The nanobody covered a helical surface of bacterial small ribosomal subunit protein bS20, where a patch of leucine, tyrosine, alanine and threonine side chains was bordered by lysines. All structures and outcomes described here were computed predictions of the interface, and none was measured.

Target sequence: MANHKSALKRNRQNHKKNERNKGYRTLVKTLSKKVRTEAEAGNKEQAQKELKTAQKAIAKVGGKGILHARAASRKISSLTRLVNRTP

Starting nanobody: EVQLLESGGGEVQPGGSLRLSCAASGFTSTIPAMSWYRQAPGKQREWVSTIAELGDADYAESVKGRFTISRDNAKNTLYLQMSSLRAEDTAVYYCATYYVEEVDEDDVEINEYWGQGTLVTVKP

Predicted complex (target, then binder):
């Protein structure tokens, strides 16, 4: 019973937070896409450069609580694996 | 040093169109994400639209199909083309940026920068 009221309050706060955080999520998406674009084009050196920036920024966004820490770690790992397997 | 300057606001009749601009200066590289927000009198600021550096855009449901966000990366300028304007679109419109700045070789800072706003009034 108490959890239901708390869940409703958290849901309203999460919606407001989500709108406030739209820019940070788009920032993460942009940085991730820049890494992927360079890796898929076969530009490993540039992809490694973009990855360094993306890693730091995604970790910072995760540390701010805007992304769940596990989601931030998974995103960084996914990008790292992609860049590492680029010829 | 860093400045965001909105322009293009004004009075318009219902169904009319306006184009807002936000000139961003003082940035040393391309801004990864830029947004429009708005605040009507007596209401909380609400998100309108965001555009990524590479052009991907997202919109609030209330403006989807009527507003188009765009940017000119060479000029670091953000635009909002507004059409089919309604009374409920009356608000002060704000430009916002999300920018990554290097602190040292192992860290970055992510800074929000906001303009002062431009007023859009849709007449009854």
């Amino acid at each position: 019973m108490a959890n239901h009221k708390s869940a409703l309050k958290r849901n309203r706060q999460n919606h407001k937070k989500n709108e406030r955080n739209k820019g940070y999520r788009t920032l993460v998406k942009t940085l991730s896409k820049k890494v992927r674009t360079e890796a898929e084009a076969g530009n490993k050196e540039q992809a490694q450069k973009e990855l360094k920036t993306a890693q730091k920024a995604i970790a910072k966004v995760g540390g701010k609580g805007i992304l769940h820490a596990r989601a931030a770690s998974r995103k960084i790992s996914s990008l790292t694996r992609l860049v590492n397997r680029t010829p | 040093e860093v400045q965001l300057l909105e322009s293009g606001g004004g009075e318009v009749q219902p169904g009319g169109s306006l184009r807002l601009s936000c000139a961003a200066s003082g940035f040393t590289s391309t801004i990864p994400a830029m947004s429009w927000y708005r605040q009507a009198p007596g209401k909380q600021r609400e998100w309108v639209s965001t555009i990524a550096e590479l052009g991907d855009a997202d919109y609030a449901e209330s403006v989807k199909g009527r507003f188009t966000i765009s940017r000119d990366n060479a000029k670091n300028t953000l635009y909002l083309q507004m059409s089919s304007l309604r009374a409920e679109d009356t608000a002060v419109y704000y430009c916002a940026t999300y920018y990554v700045e290097e602190v040292d070789e192992d860290d970055v800072e992510i800074n929000e920068y906001w303009g002062q706003g431009t007023l859009v009034t849709v007449k009854p």

Residues are numbered sequentially along each chain, without an antibody scheme. At the start, CDR1 lay against target Thr26, Leu27 and Thr30, CDR2 reached target Lys22, Lys33 and Lys34, and CDR3 stretched from target Tyr24 to Lys56 and Lys60. Each design was made from the best one so far, termed the parent sequence.

## Design 1: Ala52 and Asp56

When arginine in place of Ala52 and serine in place of Asp56 were introduced, predicted binding declined sharply. No reliable complex emerged. Ala52 had grazed target Thr26 and Thr30, and Asp56 had paired with target Lys33. Crowding and a less favorable charge were both plausible causes, but could not be separated.

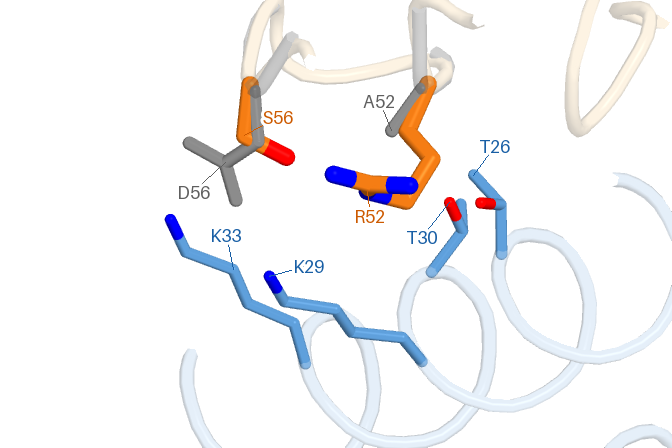
Arginine in place of Ala52 and serine in place of Asp56, overlaid on the earlier pose, with old side chains gray, new ones orange, and target Thr26, Lys29, Thr30 and Lys33 blue. Here and below, any dashes link polar atoms that lie close in one sampled model; the text counts only contacts that most of the models share.

## Design 2: Glu53 and Asp104

Taken together, glutamine in place of Glu53 and tyrosine in place of Asp104 appeared neutral for predicted binding. A hydrogen bond replaced the salt bridge from position 53 to target Lys34, perhaps an adequate substitute. Tyr104 found no lasting partner, and the parent sequence was kept.

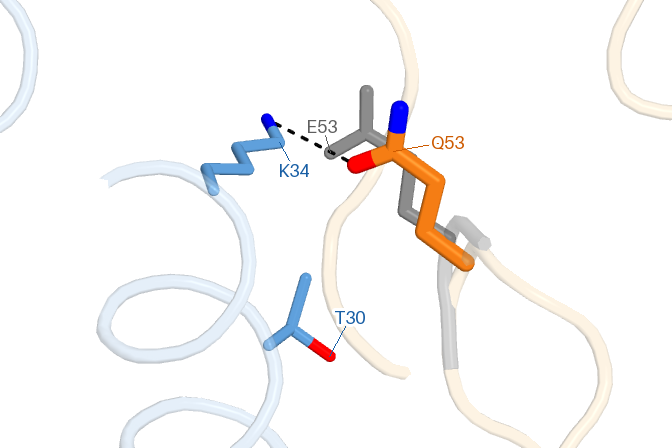
Glutamine in place of Glu53, beside target Thr30 and Lys34.

## Design 3: Ala52 and Glu53

With histidine in place of Ala52 and aspartate in place of Glu53, modelled affinity held. Asp53 preserved the salt bridge to target Lys34, and His52 hydrogen-bonded to target Thr30. However, binder Pro32 lost its backbone bond to that threonine, and binder Ala33 and Thr50 withdrew from target Thr26. Gains and losses may have cancelled, and neither edit was retained.

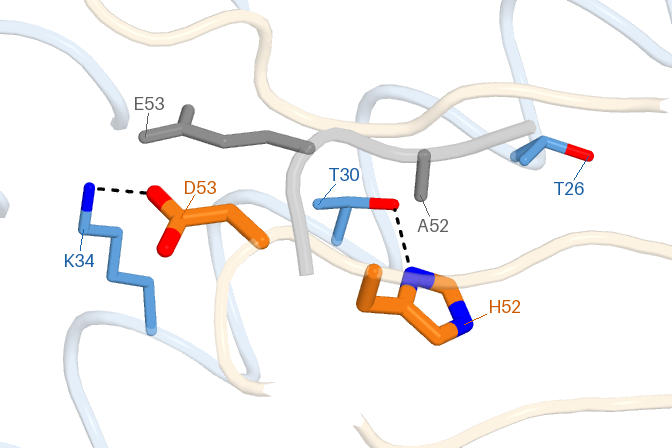
Histidine in place of Ala52 and aspartate in place of Glu53, with target Thr26, Thr30 and Lys34.

## Design 4: Tyr99

Next to the parent sequence, the design with threonine in place of Tyr99 was predicted to bind better. Neither residue touched the target consistently, but the neighboring binder Val100 gained contact with target Ala57. This suggested an indirect effect on how CDR3 settled. The edit was carried forward.

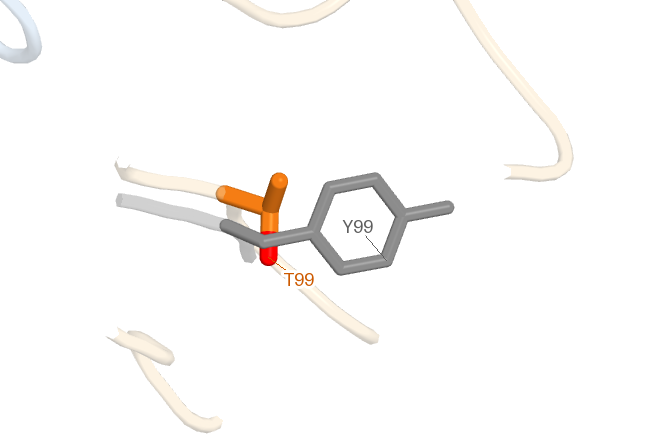
Threonine in place of Tyr99, with no target residue near enough to draw.

## Design 5: Leu54 and Tyr98

Checked in silico, aspartate in place of Leu54 with leucine in place of Tyr98 looked like an even exchange. Asp54 formed a salt bridge with target Lys33, while binder Asp56 switched to target Lys29. Leu98 still rested against target Gly23 and Tyr24, although binder Glu112 lost its hydrogen bond to the latter. One edit might have masked the other, and both were left behind.

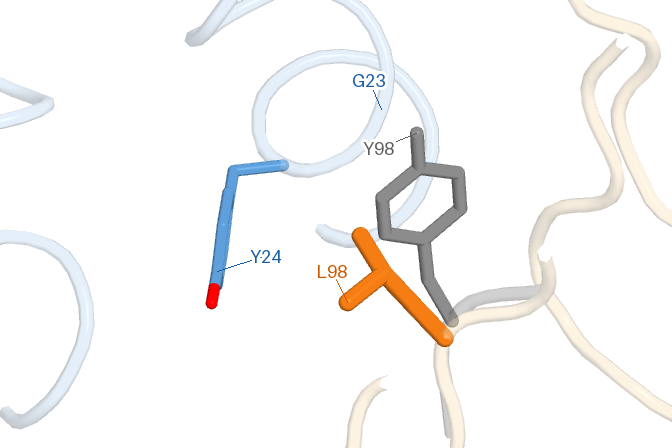
Leucine in place of Tyr98, beside target Gly23 and Tyr24.

## Design 6: Ser35 and Glu105

With aspartate in place of Ser35 and arginine in place of Glu105, expected affinity sank far below that of the parent sequence. The binder could not be placed reliably. Ser35 had skimmed target Gly23, and Glu105 had made a backbone hydrogen bond with target Lys56. Burying an acid, or bringing arginine near lysines, could each have been costly.

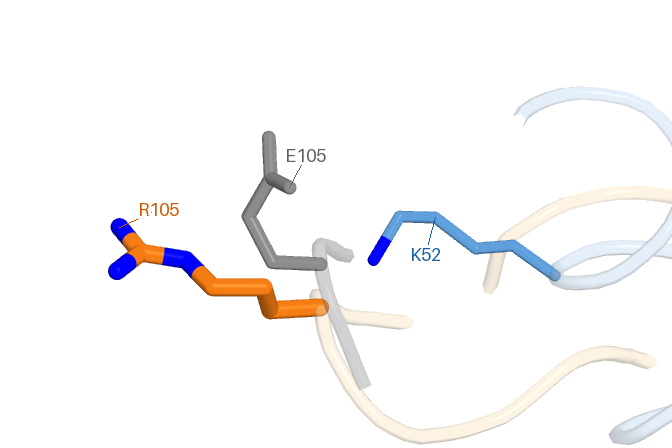
Arginine in place of Glu105, with target Lys52.

## Design 7: Val108

When histidine was introduced in place of Val108, predicted binding declined. His108 kept the contacts with target Lys56 and Lys60 but not Ala57, and binder Glu102 lost its salt bridge to target Lys56. Nearby backbone hydrogen bonds also rearranged, suggesting that the larger, polar ring displaced the loop.

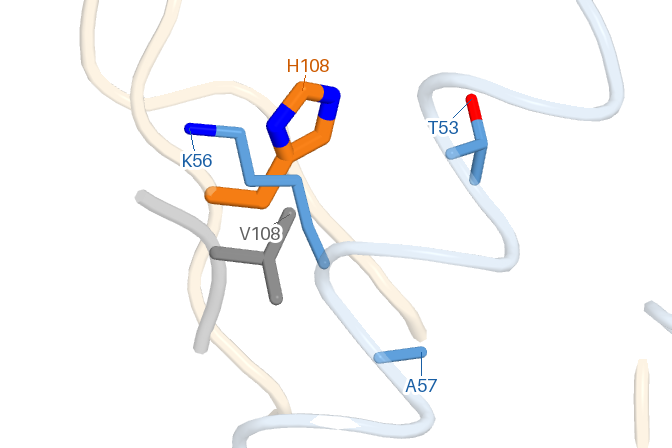
Histidine in place of Val108, with target Thr53, Lys56 and Ala57.

## Design 8: Asp58

Taken on its own, tyrosine in place of Asp58 appeared to disfavor binding in the model. The salt bridge to target Lys22 gave way to contact with target Thr26, and binder Trp47 lost touch with target Glu19. The ring's packing apparently did not repay the loss of the charge pair.

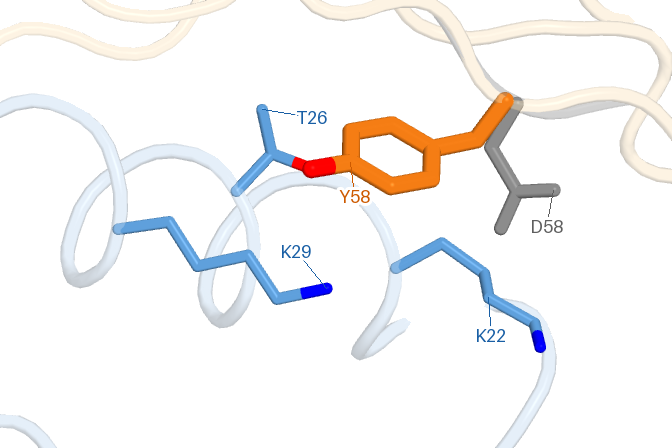
Tyrosine in place of Asp58, with target Lys22, Thr26 and Lys29.

## Design 9: Ala52

When asparagine was put in place of Ala52, computed affinity fell steeply. Asn52 hydrogen-bonded to target Thr30, but binder Pro32 lost both its backbone bond and its packing there, and binder Ala33 left target Thr26. The new bond seemed to come at the expense of CDR1. Similar losses had been tolerated with histidine and Asp53, however, so they were at most a partial explanation.

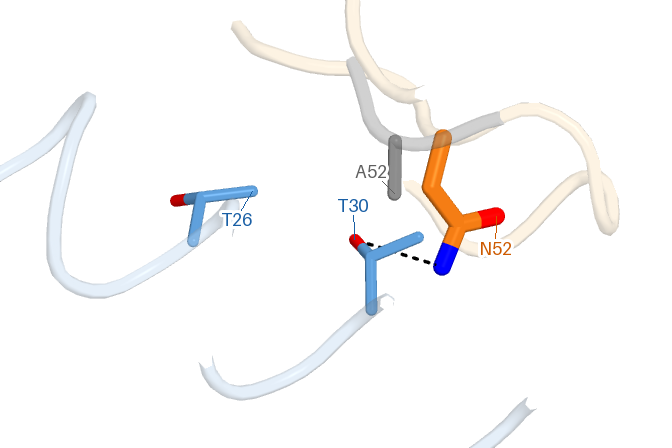
Asparagine in place of Ala52, beside target Thr26 and Thr30.

## Design 10: Val100

Next to the parent sequence, the design with tryptophan in place of Val100 was predicted to bind far worse. Valine had nestled against target Leu27 and Ala57, whereas tryptophan met target Leu31 and Thr53 instead. The indole was probably too large for the original site, despite being hydrophobic.

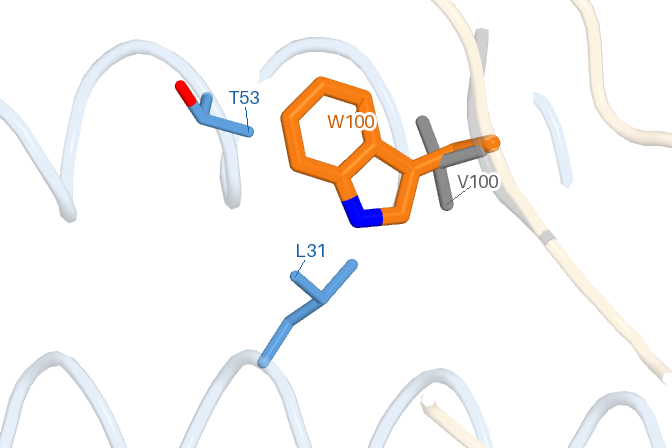
Tryptophan in place of Val100, with the old binder overlaid on the new pose beside target Leu31 and Thr53.

## Design 11: Ala52 and Glu112

Checked in silico, serine in place of Ala52 with phenylalanine in place of Glu112 looked like a major downgrade. No dependable binding arrangement was found. Phenylalanine could not reproduce the hydrogen bond from Glu112 to target Tyr24, and serine added a hydroxyl where alanine had approached target Thr26 and Thr30. Either might have contributed.

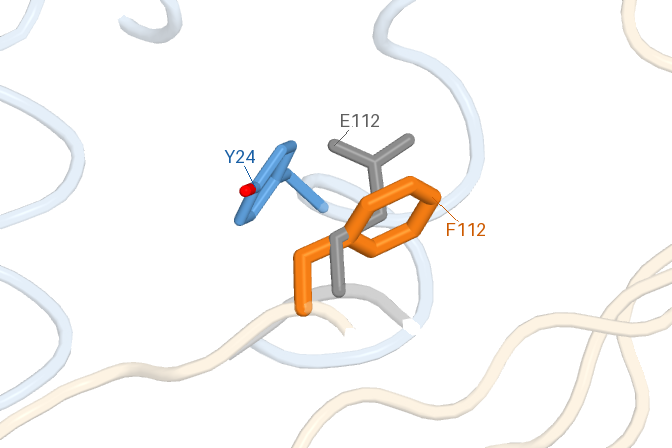
Phenylalanine in place of Glu112, with target Tyr24.

## Design 12: Ile110

With valine in place of Ile110, expected affinity rose above that of the parent sequence. Valine kept target Tyr24, Ala57 and Lys60, gave up Leu27, and gained Val61 and Lys64, while binder Tyr98 picked up target Leu27. One carbon fewer may have let CDR3 seat more closely, even though binder Glu102 lost its salt bridge to target Lys56. Val110 joined Thr99 in the parent sequence.

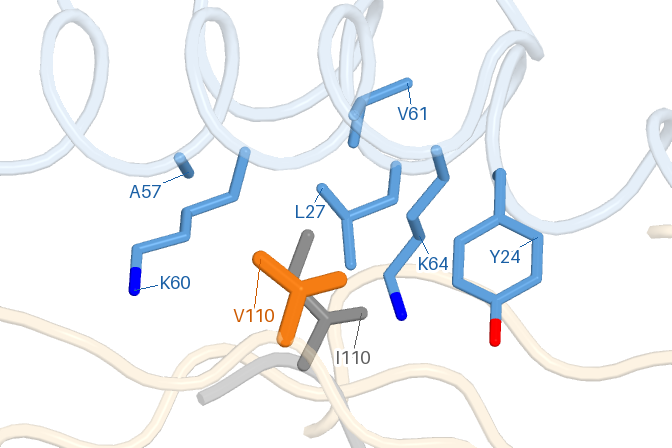
Valine in place of Ile110, with target Tyr24, Leu27, Ala57, Lys60, Val61 and Lys64.

## Design 13: Tyr98

When leucine alone was introduced in place of Tyr98, predicted binding declined sharply. Leucine retained contact with target Gly23, Tyr24 and Leu27, but binder Tyr37 lost its hydrogen bond to the backbone of target Glu19, and binder Ala33 and Val110 each lost some packing. The binder may have shifted. Design 5 had tolerated this edit, though with Asp54 and Ile110 present.

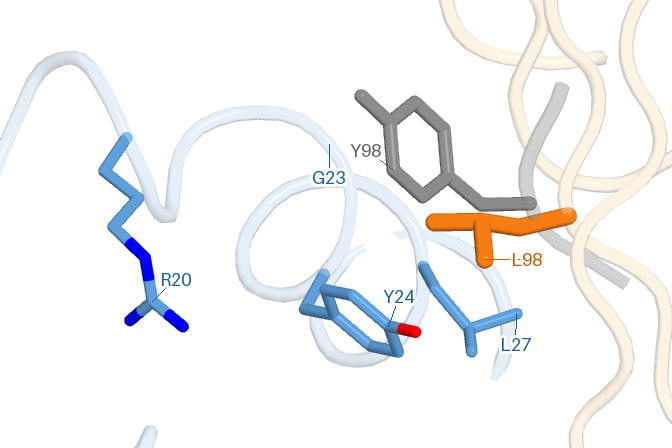
Leucine in place of Tyr98, with target Arg20, Gly23, Tyr24 and Leu27.

## Design 14: Ala52

Taken on its own, threonine in place of Ala52 appeared to disfavor modelled binding strongly. Like alanine, it only brushed target Thr26 and Thr30, yet binder Ala33 and Pro32 lost their respective holds on those residues. The branched side chain probably unseated CDR1 while offering nothing in return.

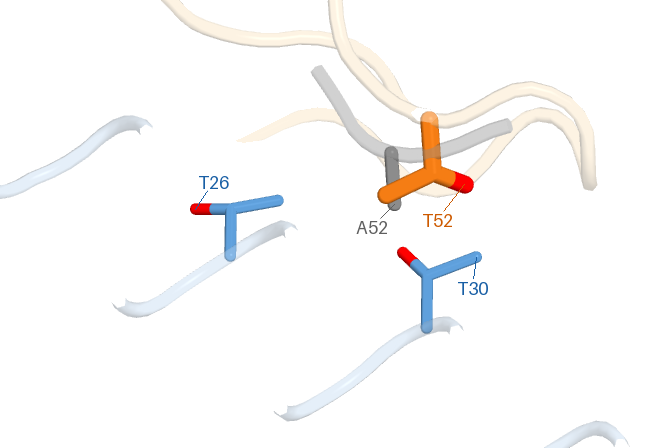
Threonine in place of Ala52, beside target Thr26 and Thr30.

## Design 15: Tyr98

When lysine was put in place of Tyr98, computed affinity fell steeply. Lysine touched the same target residues, but the bond from binder Tyr37 to target Glu19 again disappeared, and binder Glu112 parted from target Tyr24. These losses may have mattered, as may an added positive charge facing a basic surface.

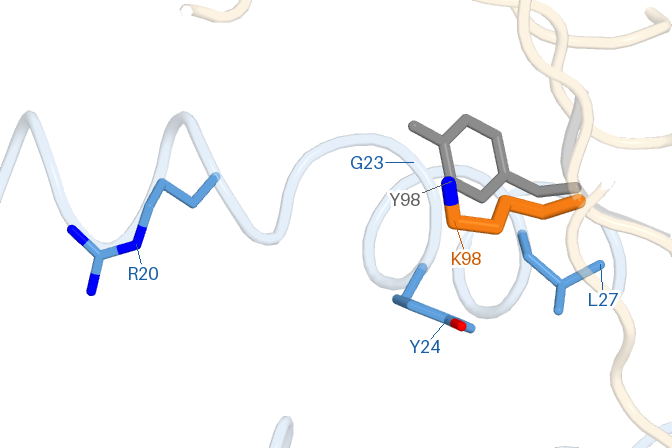
Lysine in place of Tyr98, with target Arg20, Gly23, Tyr24 and Leu27.

## Design 16: Ala33

Next to the parent sequence, the design with leucine in place of Ala33 was predicted to bind far worse. Leucine still met target Thr26 and Leu27, but binder Pro32 lost its packing and backbone bond with target Thr30, and binder Trp47 left target Glu19. The extra bulk probably wedged the surfaces apart.

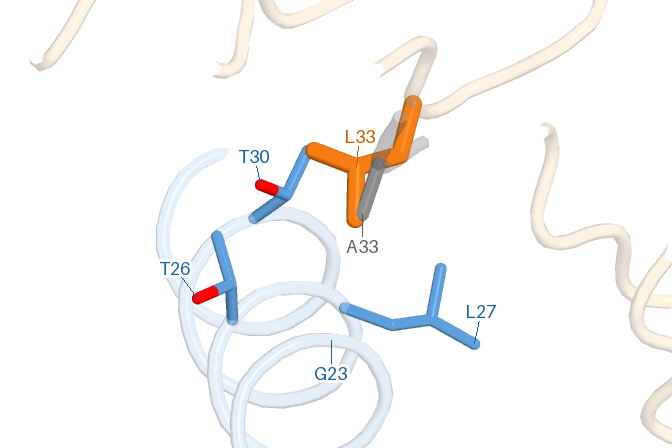
Leucine in place of Ala33, with target Gly23, Thr26, Leu27 and Thr30.

## Design 17: Ile51 and Tyr98

Checked in silico, glutamine in place of Ile51 with asparagine in place of Tyr98 looked level with the parent sequence. Gln51 lacked isoleucine's faint contact with target Thr26, while Asn98 kept target Gly23, Tyr24 and Leu27. As in Design 5, binder Tyr37 did not lose its bond to target Glu19, which may explain the tolerance, although help from Gln51 could not be excluded. Neither edit was retained.

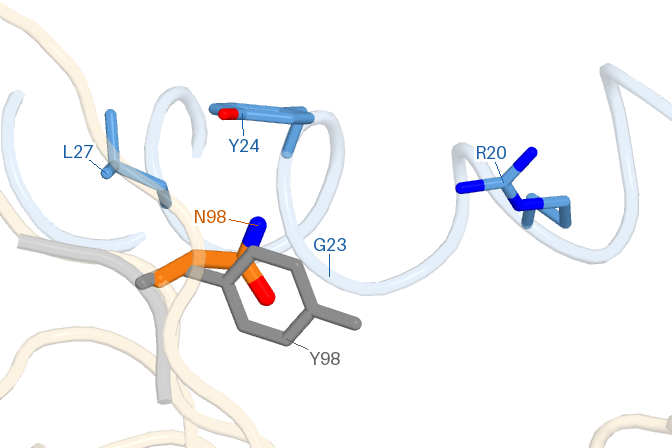
Asparagine in place of Tyr98, with target Arg20, Gly23, Tyr24 and Leu27.

## Design 18: Pro32 and Thr99

With phenylalanine in place of Pro32 and valine in place of Thr99, expected affinity rose above that of the parent sequence. Phe32 preserved the contacts with target Leu27 and Thr30, including the backbone hydrogen bond, and extended to target Leu31 and Lys34. Val99, like threonine, only grazed target Leu27. Broader hydrophobic coverage was a plausible cause, but neither edit was tested alone. Both were kept.

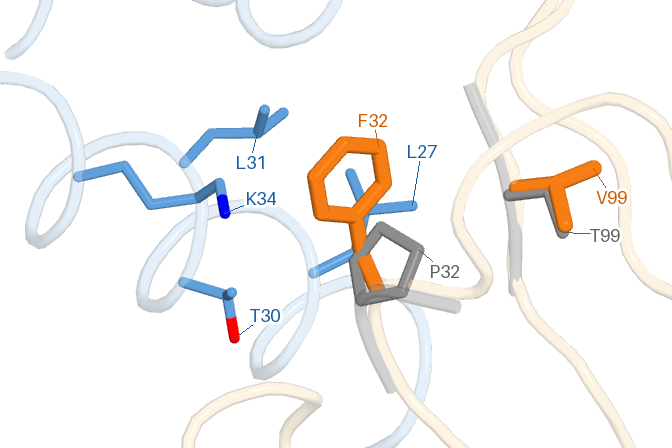
Phenylalanine in place of Pro32 and valine in place of Thr99, with target Leu27, Thr30, Leu31 and Lys34.

## What the predictions favored

Design 18 ranked highest in the series. It carried Phe32, Val99 and Val110, and was predicted to bind far better than the start, with a confidently modelled interface.

Its sequence: EVQLLESGGGEVQPGGSLRLSCAASGFTSTIFAMSWYRQAPGKQREWVSTIAELGDADYAESVKGRFTISRDNAKNTLYLQMSSLRAEDTAVYYCATYVVEEVDEDDVEVNEYWGQGTLVTVKP

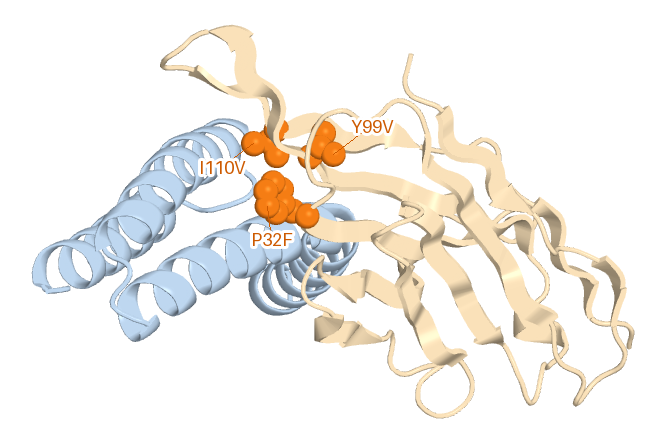
The final complex, with the target pale blue, the binder pale orange, and side chains that differ from the start as orange spheres.

The predictions favored a closely fitted hydrophobic center around target Tyr24, Leu27 and Ala57, with compact valines at binder positions 100, 108 and 110. Phenylalanine at binder position 32 was favored together with valine at 99, a largely noncontacting position where threonine had already outranked tyrosine. Binder positions 33 and 52 were best left as alanine, apparently allowing CDR1 to keep its backbone bond to target Thr30. Tyrosine was the safest choice at binder position 98, since replacements held level only alongside a second edit and with the bond from binder Tyr37 to target Glu19 intact.

Around this center, the best model set acids against lysines: binder Glu53, Asp56 and Asp58 faced target Lys34, Lys33 and Lys22, respectively, and binder Asp107 and Glu109 faced target Lys60. Of these, only Asp58 was tested alone, and it outranked tyrosine, whereas Glu53 seemed replaceable. The predictions argued against added bulk at binder positions 33, 100 and 108, against asparagine or threonine at 52, and, more tentatively, against new positive charges facing this lysine-rich surface.